Designing a nanobody against an ArsC family protein

A leucine on a helix near the C-terminus marks the site used on this target, an ArsC family protein from Pseudomonadota. In the starting model, the nanobody's framework, CDR1 and CDR2 surround it, while CDR3 reaches toward neighbouring loops. All structures and binding effects here are computed predictions, with no measurement behind them.

Target sequence: MFKLYGIKNCNTVKKSVDWLHSKKIDFEFMDVKKVSLDVVLLKQWVNDLPDGYSWETLVNRSGTTWRKLDDEQKKQADTQSGSFNLIIEKPSIMKRPVITKENHILTIGFNELIFSERLL

Starting nanobody: QVQLVESGGGLVQAGGSLRLSCAASGRSFSDYHMGWFRQAPGKERDIVAAILKGGGSTYYADSVKGRFTISRDNAKNTVYLQMNSLKPEDTAVYYCNADRPSKNDDENTNSWGQGTQVTVSS

This is the structural model for those sequences.
């Protein structure tokens, strides 16, 4: 069973959900504003990332949430533990969606070619 | 964004072969995942094959496995689809797609070619 971690009113999440429905792939939606992410899960996620991802991939450094951070908060993202704390405190800073199977990340963000390679 | 131009389509007898090429213009071709999609008349466009950046990971739709091979040449900014043992069911417009990993939720990173017709006669 796939789990899709995201925020309901996000265009990238909508594109991902629409794609999964079009391929008739079952998944559980995990609203990151309601489901508390914790350090144990985040450590498990980054322990076995697919090629092309790192723990840094999880933090969106291009969005509004990032731009509203002060310099001390942005400095937290220089380390893995700091990035986990930012994600837990401000879930909207995490790139979305994160799609997992058995608590392992398969994809971060929407990319139809990666989705096809990793989810089909 | 990159601009994509497909070539190599045409009319071929069943059992024959064609090689499609997709030339990309623009910077950073090596950062893009590349793929081929096709759309038969009256059907939705659907994925045929993908080759991820780095060139090691590929995907093939079940209907083309063992017959089609996707490859890329980053020095020539080109992706290829070798199509062997063609069947009438492979008749479609074939589209090249390039997609760069998104940096944020709002970024549109897809580029599509104009398409090339492949017609396989019985």
């Amino acid at each position: 069973m796939f789990k899709l971690y995201g925020i309901k009113n996000c265009n990238t999440v909508k594109k991902s959900v629409d794609w999964l429905h079009s391929k008739k792939i079952d998944f559980e939606f995990m609203d990151v504003k309601k489901v508390s992410l914790d350090v144990v899960l985040l450590k498990q996620w980054v322990n076995d990332l697919p090629d092309g991802y790192s723990w840094e991939t999880l933090v969106n450094r291009s969005g509004t949430t990032w731009r509203k951070l002060d310099d001390e908060q942005k400095k937290q993202a220089d380390t893995q533990s700091g990035s986990f704390n930012l994600i837990i405190e401000k879930p909207s800073i995490m790139k979305r969606p994160v799609i997992t199977k058995e608590n392992h990340i398969l994809t971060i963000g929407f990319n139809e070619l990666i989705f096809s390679e990793r989810l089909l | 964004q990159v601009q994509l131009v497909e070539s190599g389509g045409g009319l071929v007898q069943a059992g024959g072969s064609l090689r499609l090429s997709c030339a990309a213009s623009g910077r950073s071709f090596s950062d893009y995942h590349m793929g081929w999609f096709r759309q038969a008349p009256g059907k939705e466009r659907d994925i045929v094959a993908a080759i991820l950046k780095g060139g090691g990971s590929t995907y093939y739709a079940d209907s083309v496995k063992g017959r089609f091979t996707i490859s890329r040449d980053n020095a020539k900014n080109t992706v290829y689809l070798q199509m062997n043992s063609l069947k009438p069911e492979d008749t479609a417009v074939y589209y090249c797609n390039a997609d760069r990993p998104s940096k944020n939720d709002d970024e549109n990173t897809n580029s599509w070619g104009q398409g090339t017709q492949v017609t396989v006669s019985s």

Numbering is sequential along each chain and follows no antibody scheme. The leucine is target L113, whose helix also carries E112, I114, S116 and E117. Every substitution is in the binder, and each mutant is built on and compared with the best design so far.

The first mutant, Y59D with R100L, gives a large predicted loss. In CDR2, Y59 lies against target S116, E117 and L120, while R100 in CDR3 has no steady partner. The mutant cannot be placed reliably. Trading a ring for a negative charge beside target E117 is a plausible cause, though R100L may contribute.

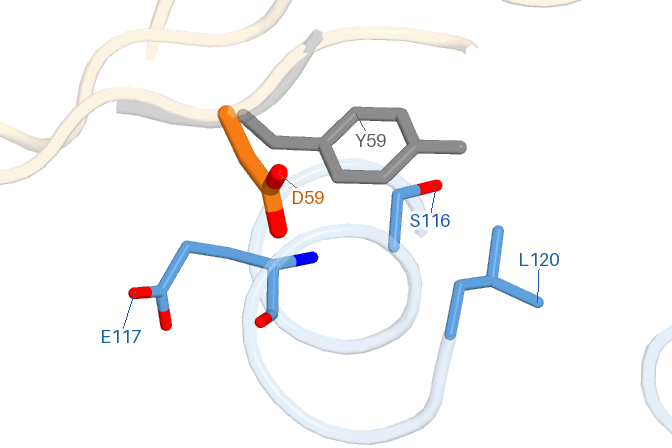
Y59D is overlaid on the earlier pose, with the old side chain gray, the new one orange and target S116, E117 and L120 blue. In every panel, a dashed line is a polar contact in that particular model; only those that persist from model to model count as bonds in the text.

With H33I and K103S, the modelled interface deteriorates sharply. H33 in CDR1 rests on target L113 and I114, and K103 in CDR3 grazes target N60, S62 and K95. No dependable pose remains, perhaps because branched isoleucine fits poorly where a flat ring sits.

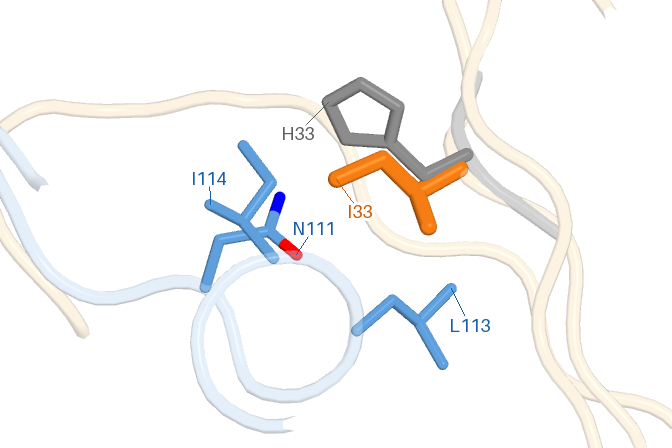
H33I is overlaid on the earlier pose beside target N111, L113 and I114.

T58A with K103E makes the modelled interaction weaker. Both original residues are peripheral, with T58 in CDR2 only brushing target E117. The new placement is uncertain, so repulsion between the glutamate and the binder's already acidic CDR3 is only a guess.

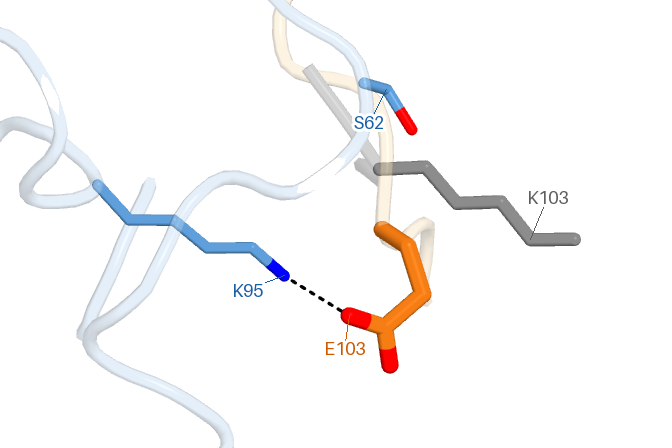
K103E is shown with target S62 and K95.

Y59F with P101Q brings a predicted gain, and both are carried forward. F59 keeps the tyrosine's contacts with target S116, E117 and L120, so these need no hydroxyl. In CDR3, position 101 trades a faint contact with target N111 for faint ones with target Y53 and I108. Binder S57 also gains a hydrogen bond to target E117, which may help, but neither substitution can be credited alone.

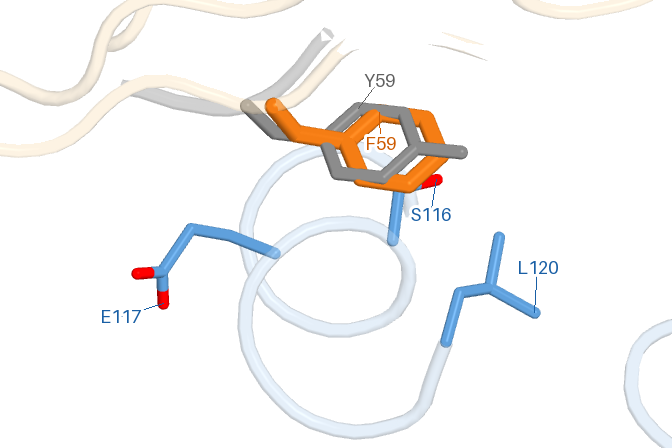
Y59F is shown with target S116, E117 and L120.

F59Y with N104V produces a predicted loss. The tyrosine meets the same target residues as the phenylalanine, and V104 in CDR3 leans on target S62 as the asparagine does. The hydrogen bond from binder S57 to target E117 disappears, however, which may account for part of the loss.

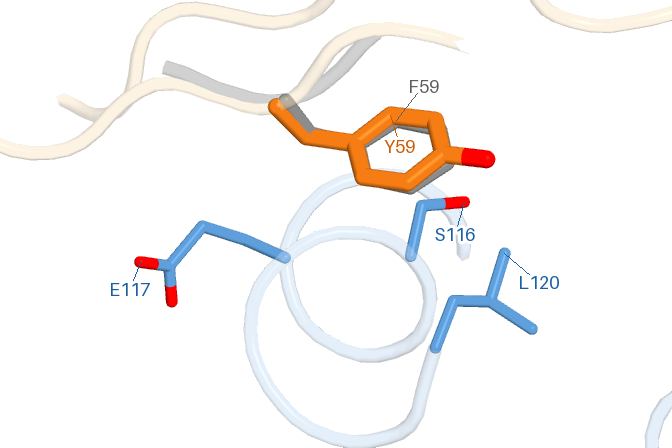
F59Y appears beside target S116, E117 and L120.

Under G35W and A50Y, the modelled interaction gets much weaker. G35 in CDR1 just reaches target L113, and A50 in CDR2 sits against it. These small residues probably leave a hollow for the leucine that large rings would fill, consistent with the mutant's lack of a reliable pose.

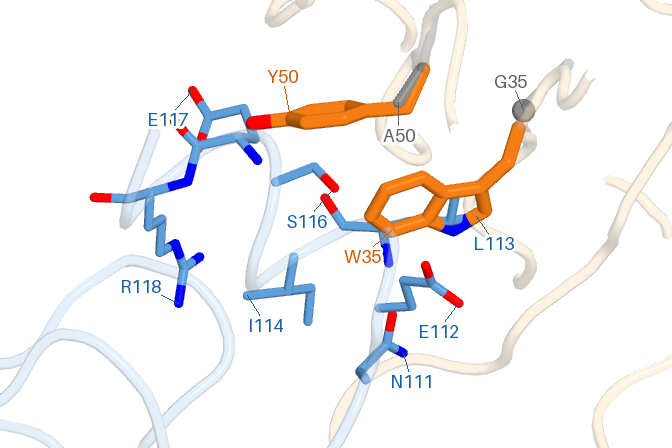
G35W and A50Y are overlaid on the earlier pose near target E112, L113, I114 and E117.

F59M with N97S leads to a large predicted loss. The phenylalanine spans target S116, E117 and L120, and N97, at the base of CDR3, lightly touches target L113. The new contacts are uncertain. Flexible methionine may be a poor substitute for a rigid ring, or serine may alter the leucine's surroundings.

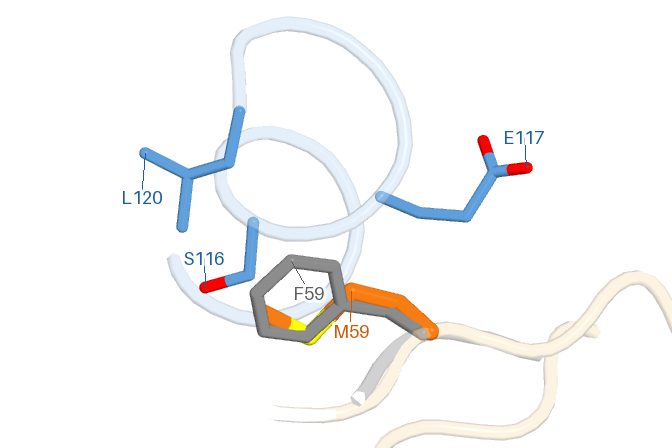
F59M is shown with target S116, E117 and L120.

The modelled interface deteriorates greatly with G35A and F59Y, leaving no trustworthy placement. Tyrosine at 59 allows a pose in earlier designs, so suspicion falls on the methyl group added near target L113. The hollow may be very tight, although G35A is not tested alone.

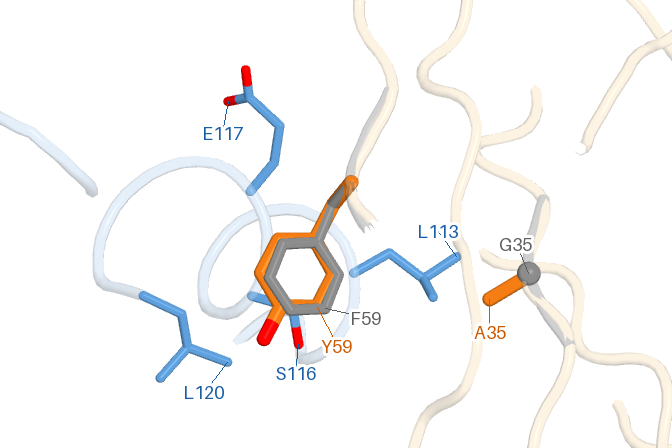
G35A and F59Y are overlaid on the earlier pose with target L113, S116, E117 and L120.

For L52F with F59A, the predicted loss is large. L52 in CDR2 lies across target L113, I114 and E117, next to the patch covered by binder F59. The mutant finds no convincing pose, possibly because it crowds the helix at one position and uncovers it at the other.

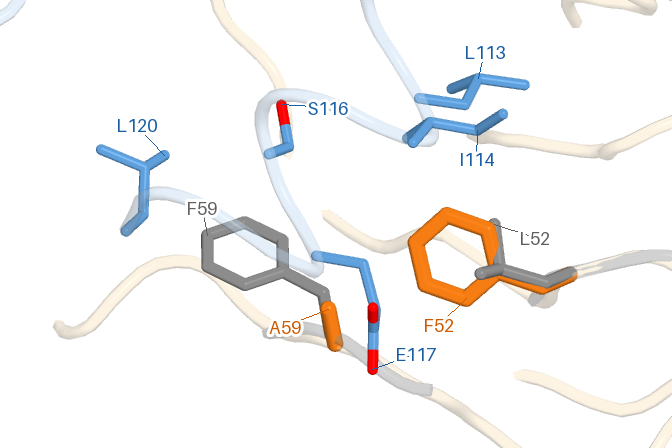
L52F and F59A are overlaid on the earlier pose with target L113, I114, S116, E117 and L120.

With D99N and D105S in CDR3, the modelled interface improves, and both are kept. Where D99 simply rests against target N111, N99 hydrogen bonds to it and also contacts target L113. An amide can donate hydrogen bonds and is probably easier to bury near a leucine than a charge. S105 gives up the aspartate's salt bridge to target K95 and only skims that region, but binder N104 gains backbone hydrogen bonds with target R61 and S62, and binder D106 settles against target T12.

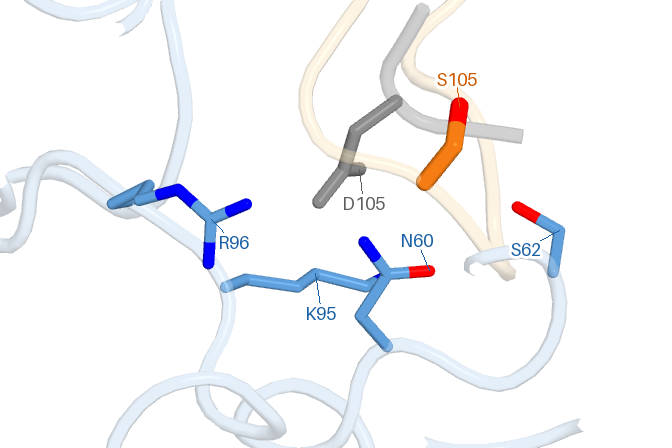
D105S is shown with target N60, S62, K95 and R96.

L52G with N108L makes the modelled interaction far weaker. L52 covers target L113 and E117, while N108 in CDR3 hydrogen bonds to the backbone of target F110 and contacts target N111. Glycine offers no side chain and leucine no polar group, so either could explain why the mutant has no clear placement.

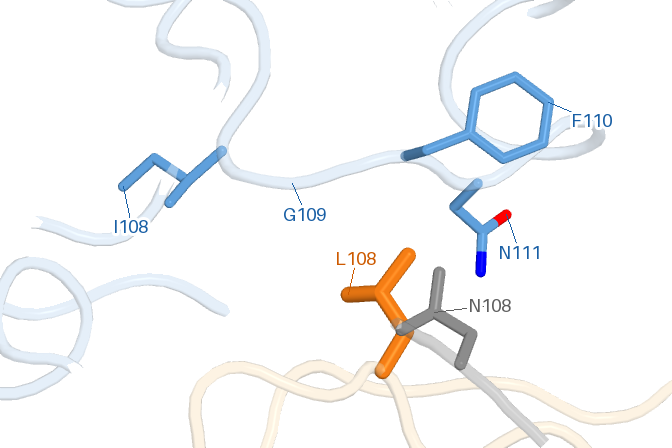
N108L appears with target I108, G109, F110 and N111.

S57I with S105D results in a predicted loss. In CDR2, I57 lies against target E117 much as the serine now does. D105 gains a backbone hydrogen bond to target K95, but binder N104 loses its backbone pairing with target R61, and binder D106 its packing against target R96. The local gain may come at the expense of the surrounding loop.

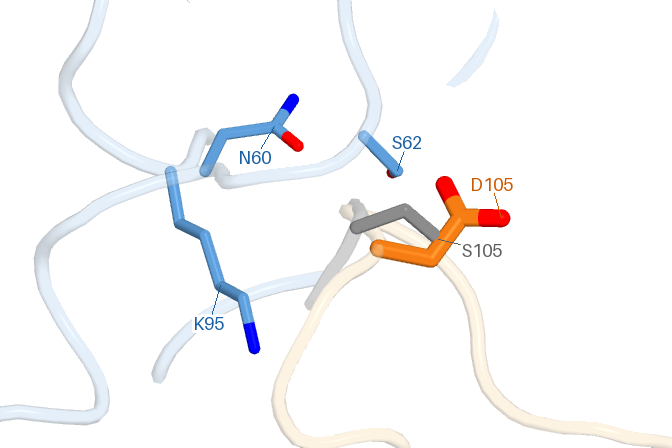
S105D is shown with target N60, S62 and K95.

H33W and S57K together cause a steep predicted loss. The original residues both meet the target helix, H33 at L113 and I114, and S57 at E117. Lysine might seem a good partner for that glutamate, but no reliable pose supports the pairing. Tryptophan may be too bulky, or lysine too long.

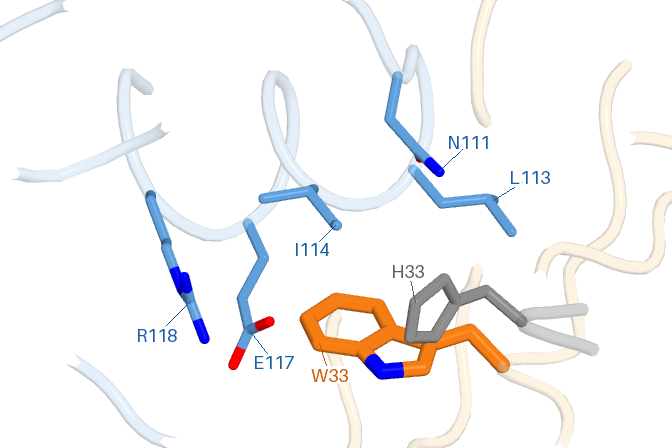
H33W appears with target N111, L113, I114, E117 and R118.

With L52I and S105K, the modelled interface deteriorates. I52 keeps target E117 but contacts target I114 in place of L113, suggesting that the position of the side chain's branch matters. K105 stays as marginal as the serine, and binder N104 loses its backbone pairing with target R61.

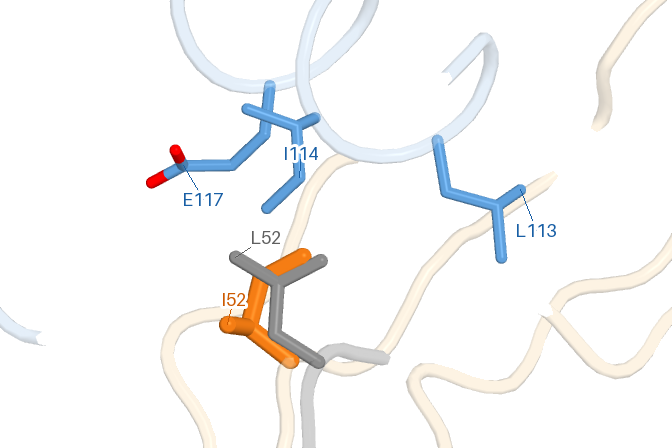
L52I is shown with target L113, I114 and E117.

F59Y with Q101L weakens the modelled interaction. Position 59 keeps its partners. Q101 by now hydrogen bonds to the backbone of target I108, which a leucine side chain cannot do, and L101 merely grazes target T57, K95 and I108. Binder N99 also shifts its packing from target L113 to N111. The lost bond is a plausible cause, though the added hydroxyl may share the blame.

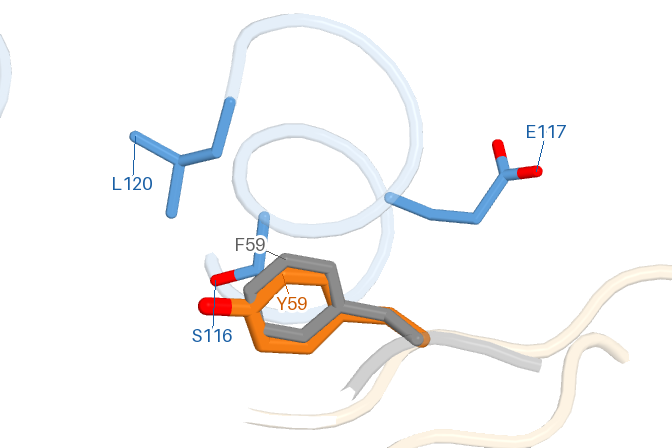
F59Y is shown with target S116, E117 and L120.

S57I with S105R gives a large predicted loss. S57 adjoins target E117 and S105 skims target N60, S62 and K95, but their replacements cannot be located with confidence. Since S57I does less harm when paired with S105D, the extra loss points to arginine, perhaps through its bulk or its charge near target K95 and R96.

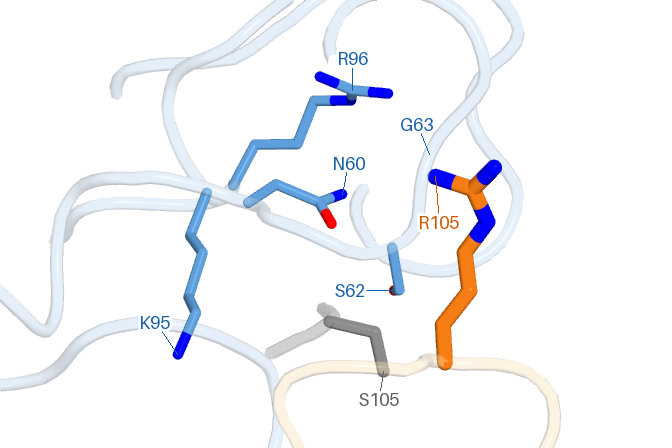
S105R is overlaid on the earlier pose with target N60, S62, K95 and R96.

S57L with D106I leaves the modelled interaction much weaker. D106 in CDR3 nestles among target T12, K95 and R96, forms a salt bridge with R96, hydrogen bonds to its backbone, and pairs backbones with target F110. Isolecine cannot supply the side chain's polar bonds, which may explain the absence of a dependable pose, although leucine beside target E117 could also hurt.

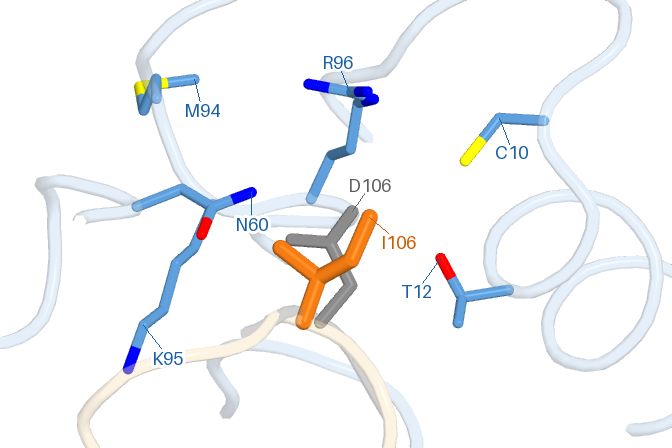
D106I appears with target T12, K95 and R96.

With S102E and N108P in CDR3, the modelled interaction gets stronger, and both are retained. E102 loses the serine's faint contact with target K95. P108 stays against target N111 but gives up the hydrogen bond to target F110. Binder Q101 switches its bond from target I108 to N111, and binder E107 meets target K15, while bonds from binder N104 and D106 to the backbones of target R61 and R96 disappear. Proline may stiffen the loop usefully, but these mixed changes do not clearly explain the gain.

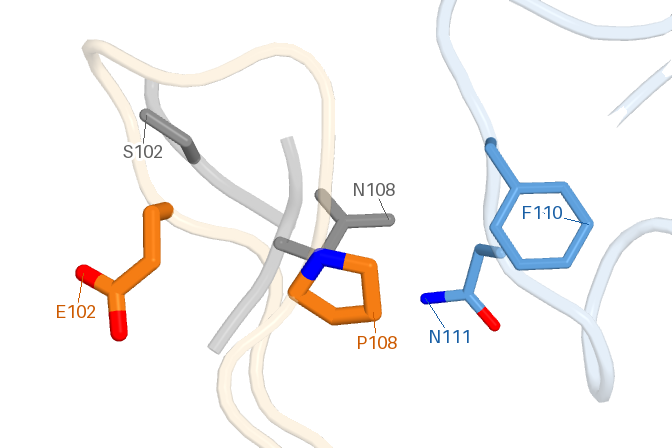
N108P and S102E are shown with target F110 and N111.

This mutant is the best design overall, carrying Y59F, D99N, P101Q, S102E, D105S and N108P. Its predicted gain over the start is large, and its interface is modelled with moderate confidence.

Final nanobody: QVQLVESGGGLVQAGGSLRLSCAASGRSFSDYHMGWFRQAPGKERDIVAAILKGGGSTFYADSVKGRFTISRDNAKNTVYLQMNSLKPEDTAVYYCNANRQEKNSDEPTNSWGQGTQVTVSS

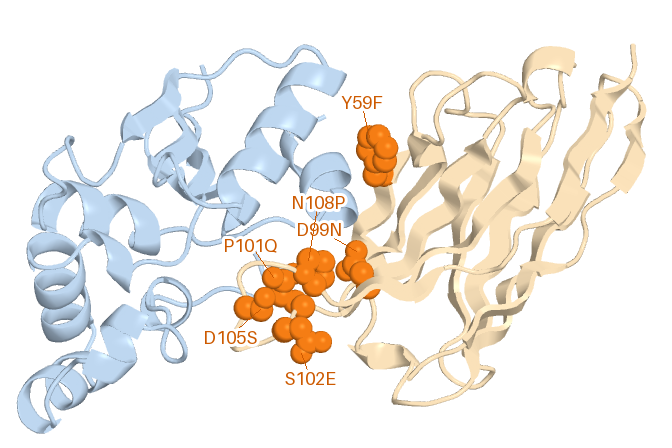
The final complex shows the target in pale blue and the binder in pale orange, with side chains that differ from the start as orange spheres.

The predictions favor a close fit around target L113 and I114, with small binder residues at G35 and A50 bordered by H33, F37 and L52. Further along the helix, they favor phenylalanine at binder 59 over target S116, E117 and L120, and a small polar serine at binder 57 to bond with E117. In the framework, D46 supplies a salt bridge to target K23.

In CDR3, the favored pattern is neutral amides at 99 and 101 facing target N111, serine at 105 and proline at 108. Binder D106 sits by target T12 and F110, binder E107 pairs with target K15, and positions 103 and 104 make backbone hydrogen bonds to target K95 and S62. Because substitutions come in pairs, these individual preferences remain inferences. The models argue against filling the hollow around target L113, reshaping binder 33 or 52, removing the ring at 59, enlarging 57, putting a charge at 105 or making 106 hydrophobic.